# Side-chain changes in an antibody Fv against a Streptomyces TUDOR domain protein

Target, a hypervirulence associated TUDOR domain-containing protein from Streptomyces: MSDSTDLRPGDLVEGVAAGSTHGTVLRRRLDREPWSGGTTSDGRERTVVSDGRGVDMLYTDTIKIIERAQ

Starting Fv: VH: QVQLQQSGPRLVRPSQTLSLTCAISGDSISTSKLQLSWIRQSPSRGLEWLGRTLLTSRVRNDYAVSVKSRITVNPDTSRNQFTLQLNSVTPEDTALYYCARNERGKKSNLGVFHYWGQGTLVTVSS VL: QSALTQPASVSGSPGQSITISCTGTSSDIEKFELVSWYQQHPDKAPKVLLYEVSKRASGVSSRFSGSKSGNTASLTISGLQAEDQADYHCSSLADGFYTVFGGGTKLTVL

Structure prediction before any mutation:
């Protein structure tokens, strides 16, 4: 189940990188609340995440919270 | 309705700091996710994005590589405005400067400029 | 300094359709599909027409449509009107989520 609408700074998240040819799974510790990355032409929503060193776009329906921030 | 009103000097001397202010009316910048940006335009370079401040639970700034060593964008939520500071200007910084902002909510996209200020023509000259 | 390439000018007659292209030097348009289009009349600030390739901003006429093929985005204006004479700018997000603009296209309505 996607957790993308409740993400907070400090959460460790996992999701599938948008645009990857092999469905690359990324893990990122967020340094800020994520933003919408819009919807692809084939109807998939994306979420922009930042870990302070760069940004990645993950498919929204693949996002899981691995560790909740405290 | 949301309106962006710019202010600041029109003439700046080389080596000085260019400072511009963008005041926002019709909406508060303290209450939701916003992207507050500065964009400039010149005949030789066209439109050029300079940088932004991202207002979330933590403020983050992103700057264009070409100006990253000289630029600061700061929000001022108490005055409902944000500023541009560009240090060590040269005549190549002469341009029409715009502030710009995204639309709130789920229609908001990173890098989409829904609201624009009126523009401030800044000349950098001795 | 990744640039988006647009034609310098295009022209058309009232009632015709025209298309303005925007091609990136990287694969970011193809990969992310985050292209916006802006209309700018003389002495005015730009006004957003389209975002996310083909989505119309609020209040924008359905005569404006957008599409993408590979790493080239296109703005199509149908039923050309005199008021469409303006400069048109594309933008995209580049690596590190920087915004880049094309060089602009001057549309003349003959």
């Amino acid at each position: 189940m996607s957790d993308s609408t409740d993400l907070r700074p400090g959460d460790l998240v996992e999701g599938v990188a948008a645009g990857s040819t092999h469905g690359t799974v990324l893990r990122r510790r967020l340094d800020r609340e994520p933003w919408s990355g819009g919807t692809t032409s084939d109807g998939r929503e994306r979420t922009v995440v930042s870990d302070g060193r760069g940004v990645d776009m993950l498919y929204t329906d693949t996002i899981k919270i691995i560790e909740r921030a405290q | 309705q949301v309106q962006l009103q710019q202010s600041g000097p029109r003439l700046v001397r080389p080596s000085q700091t260019l400072s511009l202010t963008c005041a926002i009316s019709g909406d508060s910048i303290s209450t939701s996710k916003l992207q507050l940006s500065w964009i400039r335009q010149s005949p030789s370079r066209g439109l050029e994005w300079l940088g932004r401040t991202l207002l979330t639970s933590r403020v983050r700034n992103d700057y264009a590589v070409s100006v990253k060593s000289r630029i600061t964008v700061n929000p001022d939520t108490s005055r409902n405005q944000f500023t541009l500071q560009l240090n060590s200007v040269t005549p190549e910084d002469t341009a029409l400067y715009y502030c710009a902002r995204n639309e709130r909510g789920k229609k908001s996209n990173l890098g989409v400029f829904h609201y624009w200020g009126q523009g401030t023509l800044v000349t950098v000259s001795s | 300094q990744s640039a988006l390439t647009q034609p310098a000018s295009v022209s058309g007659s009232p009632g015709q359709s025209i298309t303005i292209s925007c091609t990136g030097t990287s694969s970011d348009i193809e990969k992310f599909e985050l292209v916006s289009w802006y209309q700018q009349h003389p002495d005015k600030a730009p006004k957003v027409l389209l975002y996310e390739v083909s989505k119309r901003a609020s209040g924008v006429s359905s005569r404006f449509s957008g599409s993408k093929s590979g790493n080239t985005a296109s703005l199509t204006i149908s039923g050309l009107q005199a008021e469409d004479q303006a400069d048109y700018h594309c933008s995209s997000l580049a690596d590190g989520f920087y915004t880049v603009f094309g060089g602009g296209t001057k549309l003349t309505v003959l």

The site comprises target strand residues W35 to T39, R46, V48 to S50, V55 and M57, and loop residues P9, D31 to P34, R53 and G54. Antibody residues are marked heavy or light and numbered sequentially along each chain; unmarked residues are the target's. All structures and outcomes are computed rather than measured, and real binding may differ.

## Trial 1: heavy R60Y and light F97W

These changes lie in CDR-H2 and CDR-L3. The starting Fv has no reliable pose, so the old contacts are unknown. The variant is predicted to bind far better and becomes the running best.

Heavy Y60 rests against R32 and hydrogen-bonds to E33, while light W97 covers R32, V48, S50 and V55. Aromatic rings plausibly suit the flat arginine group and the valines, though neither change is tested alone.

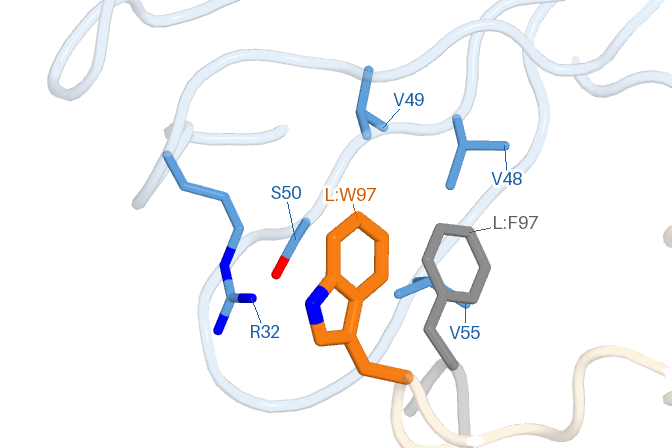
Light F97W, with the old binder laid onto the new pose, shows the old side chain in gray, the new in orange and target R32, V48, S50 and V55 in blue. Here and below, any dashes link polar atoms that lie close in one sampled model; a bond that most other predictions lack is treated as absent in the text.

## Trial 2: heavy K33F and heavy N102W

Heavy K33 in CDR-H1 lies against W35 and hydrogen-bonds to the P34 backbone; heavy N102 in CDR-H3 has no persistent contact. The predicted grip loosens sharply.

No reliable pose remains. Losing the lysine's contacts or crowding CDR-H3 with tryptophan could be responsible.

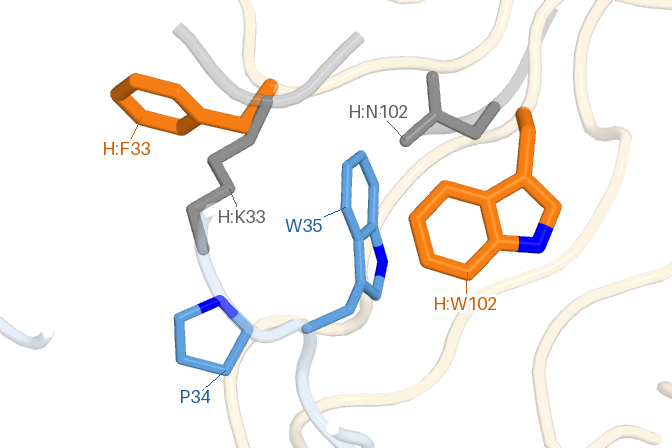
Heavy K33F and heavy N102W are laid onto the earlier pose beside P34 and W35.

## Trial 3: heavy Q35Y

Heavy Q35 in CDR-H1 only grazes the target's W35. With tyrosine here, the binder ends up binding far worse in the prediction.

The Fv cannot be placed with confidence, perhaps because this position lacks room for a ring.

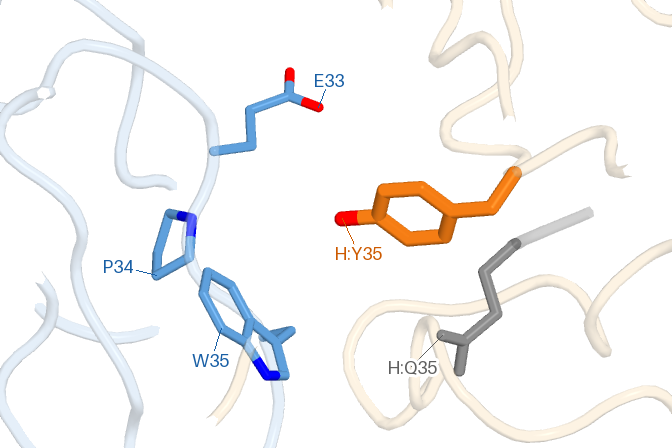
Heavy Q35Y is shown with E33, P34 and W35.

## Trial 4: heavy R58L

Heavy R58 in CDR-H2 rests on P9. The leucine variant is a weaker predicted binder than the running best.

Leucine hardly reaches P9, although that reduced contact alone may not explain the decline.

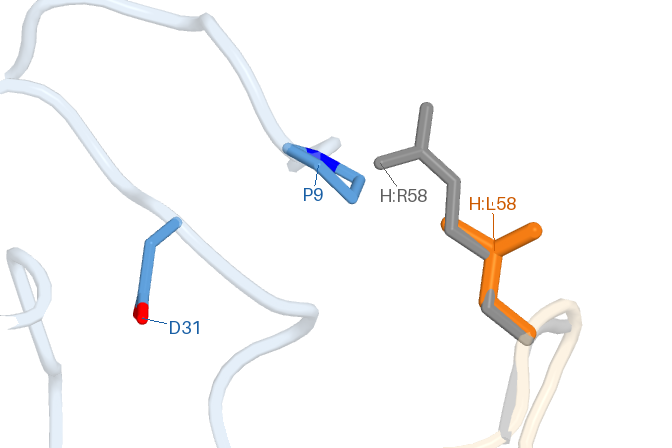
Heavy R58L is shown with P9 and D31.

## Trial 5: heavy K33H and light L34K

Heavy K33 contacts P34 and W35, and light L34 in CDR-L1 sits against G37 and M57. Together, the changes greatly weaken predicted binding.

No dependable pose emerges. A charge beside glycine and methionine is probably costly, but the histidine may also contribute.

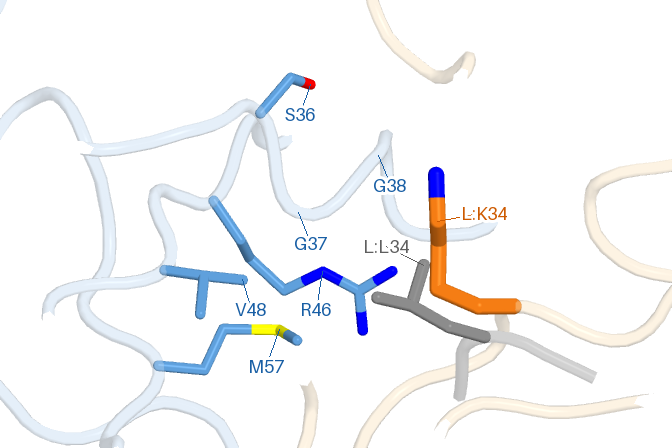
Light L34K is shown with G37, R46, V48 and M57.

## Trial 6: heavy S108I and light F32R

Heavy S108 in CDR-H3 hydrogen-bonds through its backbone to W35. Light F32 in CDR-L1 does likewise to R46, and its ring covers V55 and M57. With both changes present, the hold is expected to loosen.

Heavy I108 bonds backbone to backbone with S36. Light R32 keeps the R46 bond but leaves V55 and M57, which probably prefer a nonpolar partner. Around W35, heavy K33 and heavy L54 lose contact as heavy K107 gains it.

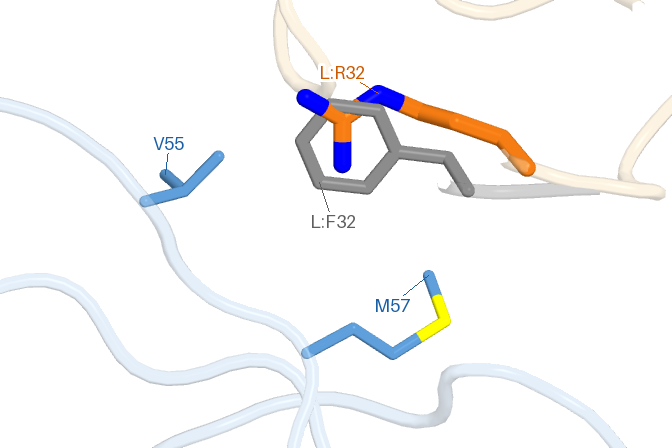
Light F32R is shown with V55 and M57.

## Trial 7: heavy N109T

Heavy N109 in CDR-H3 brushes W35, S36 and G38. The threonine variant is predicted to bind better, and the change is carried forward.

Heavy T109 settles against S36 and G37, and light K55 gains a hydrogen bond to the T39 backbone. A compact, branched side chain seems to fit this stretch of small residues.

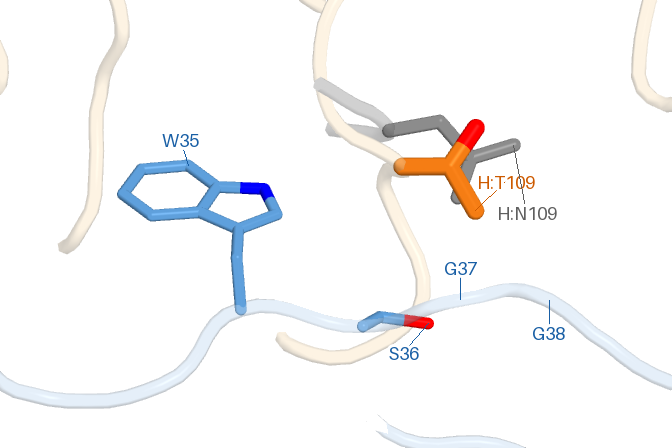
Heavy N109T is shown with W35, S36, G37 and G38.

## Trial 8: heavy T56Y and light A94I

Heavy T56 in CDR-H2 hydrogen-bonds to E33 and lies against W35; light A94 in CDR-L3 grazes V55. The modelled grip loosens greatly.

Heavy Y56 retains only packing against E33, and light I94 has no lasting contact. Heavy K33 leaves P34 and W35, and light L34 leaves M57. These scattered losses may explain the result, but cannot be assigned to either change.

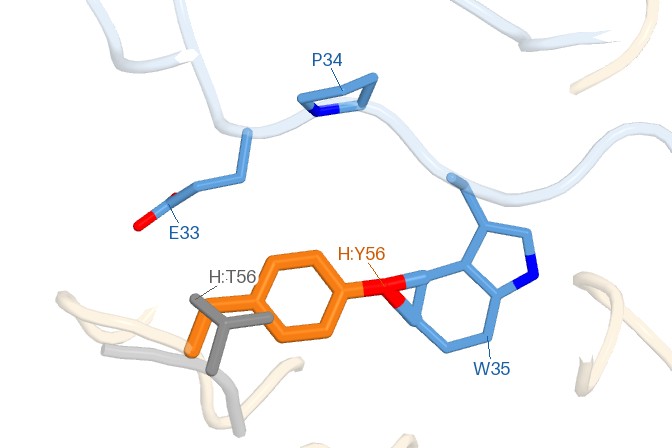
Heavy T56Y is shown with E33, P34 and W35.

## Trial 9: heavy T109Y

Heavy T109 sits against S36 and G37. With tyrosine instead, predicted binding ends up far worse.

The ring merely brushes W35, which loses its packing with heavy K33 and heavy T56, and heavy R52 approaches the like-charged R32. Tyrosine is probably too large to lie close to the strand.

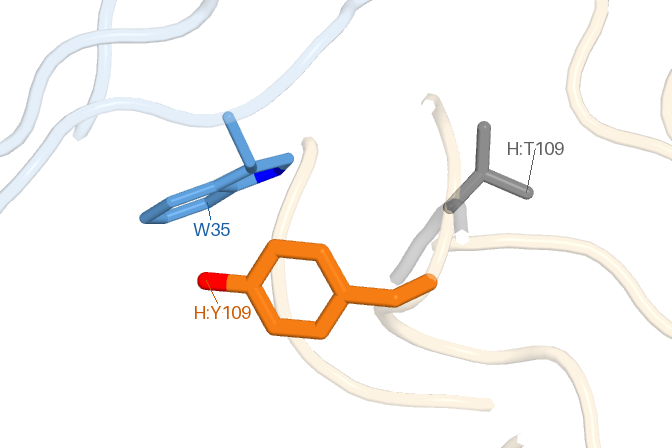
Heavy T109Y is shown beside W35, with the old binder laid onto the new pose.

## Trial 10: light L34M

Light L34 contacts G37 and M57. The methionine variant is computed to be a far weaker binder than the running best.

Methionine keeps G37 but loses M57. Heavy S108, heavy T109 and light K31 also lose contacts with W35, S36 and V55, respectively. Leucine's branched shape seems to matter beyond its hydrophobicity.

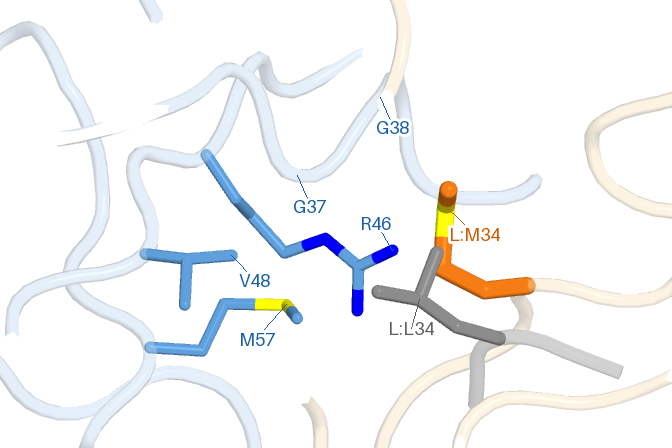
Light L34M is shown with G37, R46, V48 and M57.

## Trial 11: heavy T56R

Heavy T56 hydrogen-bonds to E33 and rests on W35. Arginine here has essentially no effect on predicted binding, and threonine is retained.

Heavy R56 lies along E33 and W35 and bonds to the P34 backbone, while heavy K33 and light K55 lose their bonds to the target backbone. Gains and losses apparently balance, and the position accepts a long, flexible side chain.

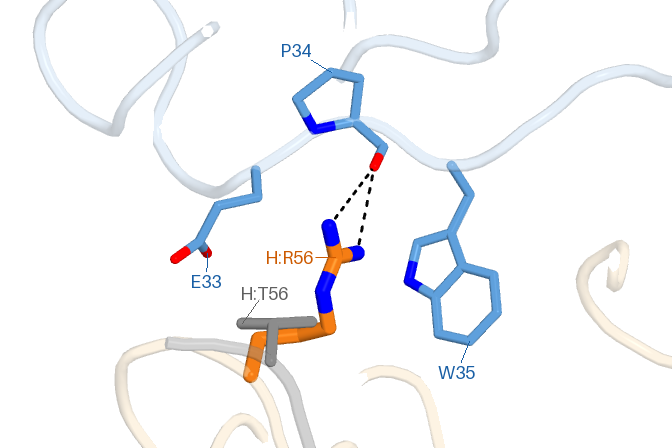
Heavy T56R is shown with E33, P34 and W35.

## Trial 12: heavy K107N and light E52H

Heavy K107 in CDR-H3 skims S36 and E45. Light E52 in CDR-L2 rests on G38 and hydrogen-bonds to the T39 backbone. With both changes, the hold is expected to loosen greatly.

Heavy N107 has no stable contact, and light H52 only grazes G38. Both light-chain bonds to the T39 backbone disappear, CDR-H3 loses contacts with W35 and S36, and heavy R52 nears R32. Losing the glutamate as a hydrogen-bond acceptor is one plausible cause.

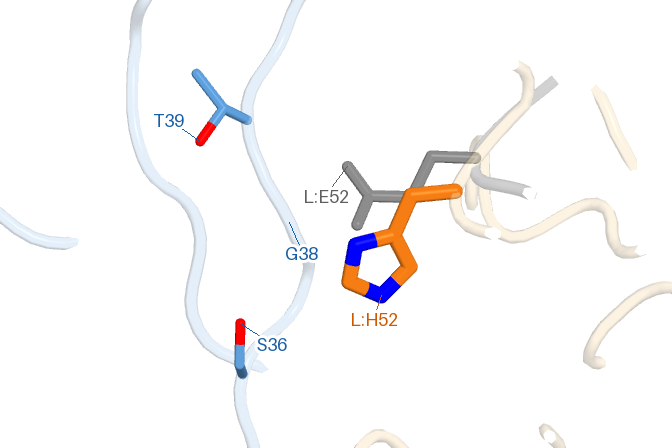
Light E52H is shown with S36, G38 and T39.

## Trial 13: heavy L110I and light D95E

Heavy L110 in CDR-H3 lies against W35, and light D95 in CDR-L3 scarcely reaches V55. The variant is predicted to bind better, and both changes join the running best.

Heavy I110 keeps the W35 contact, while light E95 hydrogen-bonds to the V55 backbone, probably through its added length. Either change may supply the gain. Heavy K33 and light K55 lose their bonds to the P34 and T39 backbones, so those appear dispensable.

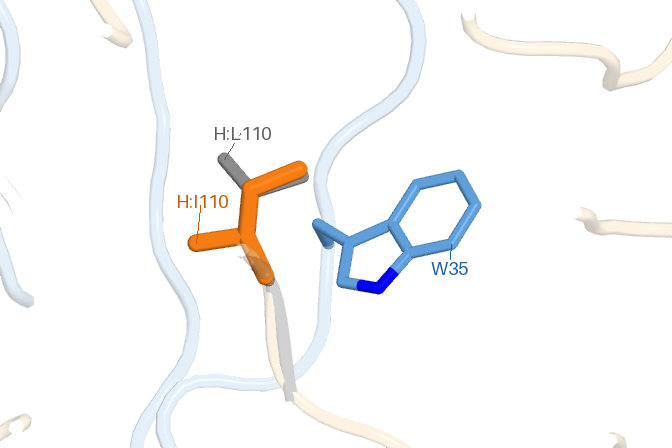
Heavy L110I is shown with W35.

## Trial 14: light K31E and light L93R

Light K31 in CDR-L1 hydrogen-bonds to the V55 backbone, and light L93 in CDR-L3 rests on V48. The predicted grip loosens sharply.

Light E31 shifts to G19 and S20, and light R93 only brushes V55. The salt bridge from light E33 to R46 also breaks. Glutamate cannot replace lysine as a hydrogen-bond donor, and arginine probably suits V48 poorly; either could account for the loss.

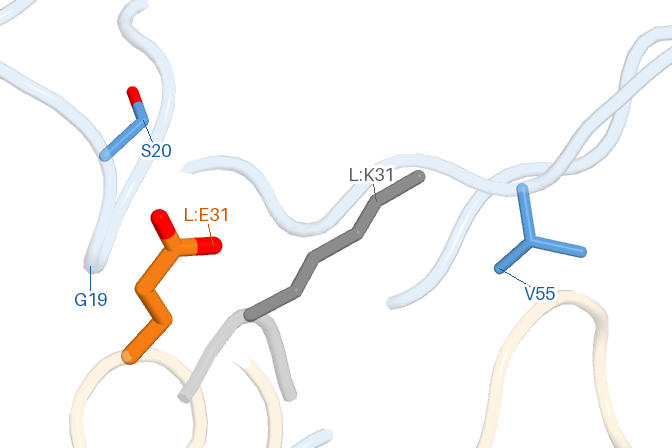
Light K31E is shown with G19, S20 and V55.

## Trial 15: heavy R58S and heavy Y60V

Heavy R58 contacts P9, while heavy Y60 lies on R32 and bonds to the E33 backbone. Predicted binding ends up about as good as before, and neither change is kept.

Heavy V60 still meets R32, but heavy S58 leaves P9. Bonds from heavy positions 56 and 60 to E33 vanish as heavy K33 regains P34. Neither the P9 contact nor the tyrosine ring appears essential here.

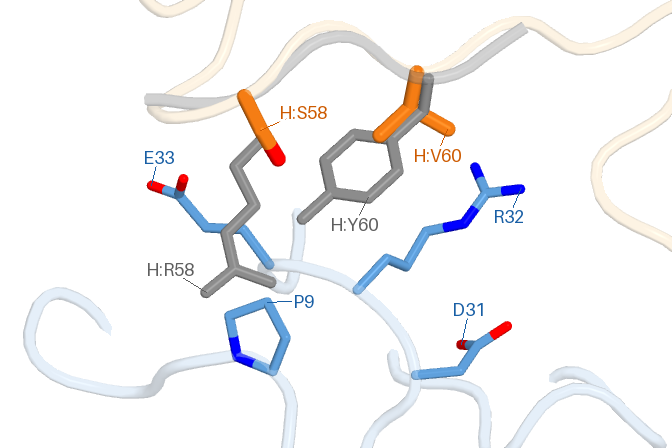
Heavy R58S and heavy Y60V are shown with P9, D31, R32 and E33.

## Trial 16: heavy Y60E and light E95Q

Heavy Y60 contacts R32 and E33, and light E95 bonds to the V55 backbone. This variant is a far weaker predicted binder than the running best.

Heavy E60 touches R32 without forming a salt bridge, and light Q95 disengages. Light F32 loses R46 and M57, and heavy S108 loses W35. The missing V55 bond may matter, as may an acid placed near E33.

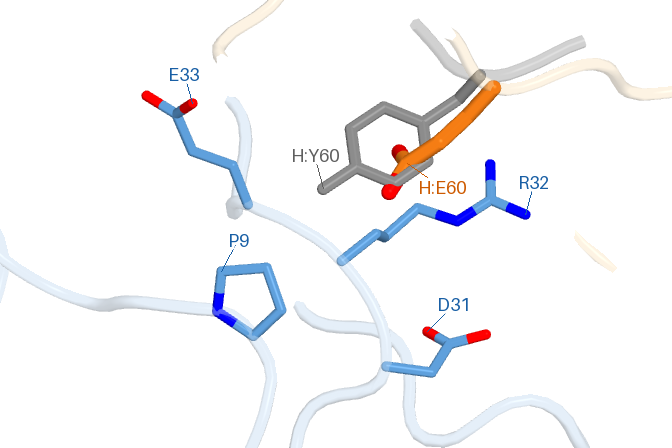
Heavy Y60E is shown with P9, D31, R32 and E33.

## The final design and what the target favors

The best design comes from trial 13 and is predicted to bind far better than the start, with a confidently modelled interface. It carries heavy R60Y, heavy N109T, heavy L110I, light D95E and light F97W.

Final Fv: VH: QVQLQQSGPRLVRPSQTLSLTCAISGDSISTSKLQLSWIRQSPSRGLEWLGRTLLTSRVYNDYAVSVKSRITVNPDTSRNQFTLQLNSVTPEDTALYYCARNERGKKSTIGVFHYWGQGTLVTVSS VL: QSALTQPASVSGSPGQSITISCTGTSSDIEKFELVSWYQQHPDKAPKVLLYEVSKRASGVSSRFSGSKSGNTASLTISGLQAEDQADYHCSSLAEGWYTVFGGGTKLTVL

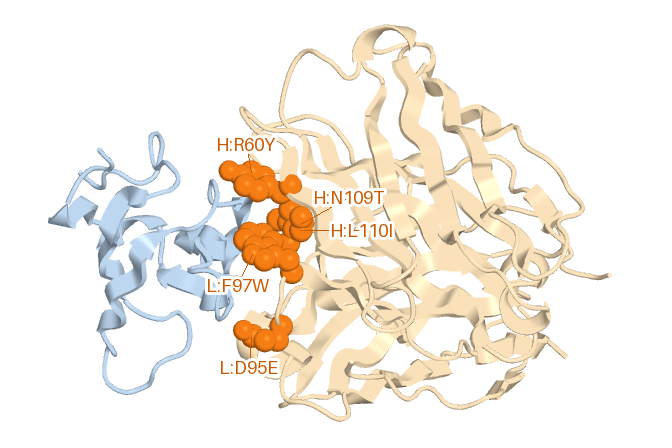
The final complex shows the target in pale blue, the binder in pale orange and side chains that differ from the start as orange spheres.

The predictions favor nonpolar cover across the strands. Light W97 spans R32, W35, V48, S50 and V55, alongside aromatic light F32 and branched light L34 and light L93. Heavy positions 33, 35, 54, 56 and 110 surround W35, and compact heavy T109 fits against S36 and G37.

The favored polar contacts run from light K31 and light E95 to the V55 backbone, from light E52 to the T39 backbone, and from CDR-H2 to E33. Acidic heavy D62 and light E33 form salt bridges with R32 and R46, respectively. CDR-H2 allows some latitude, accepting arginine at heavy 56, or serine at heavy 58 together with valine at heavy 60.

The predictions disfavor tyrosine at heavy 35 or 109, leucine at heavy 58 and methionine at light 34. Less certainly, because the evidence comes from paired changes, they disfavor replacing heavy K33, light K31 or light E52, and placing positive charge at the nonpolar light positions 32, 34 and 93.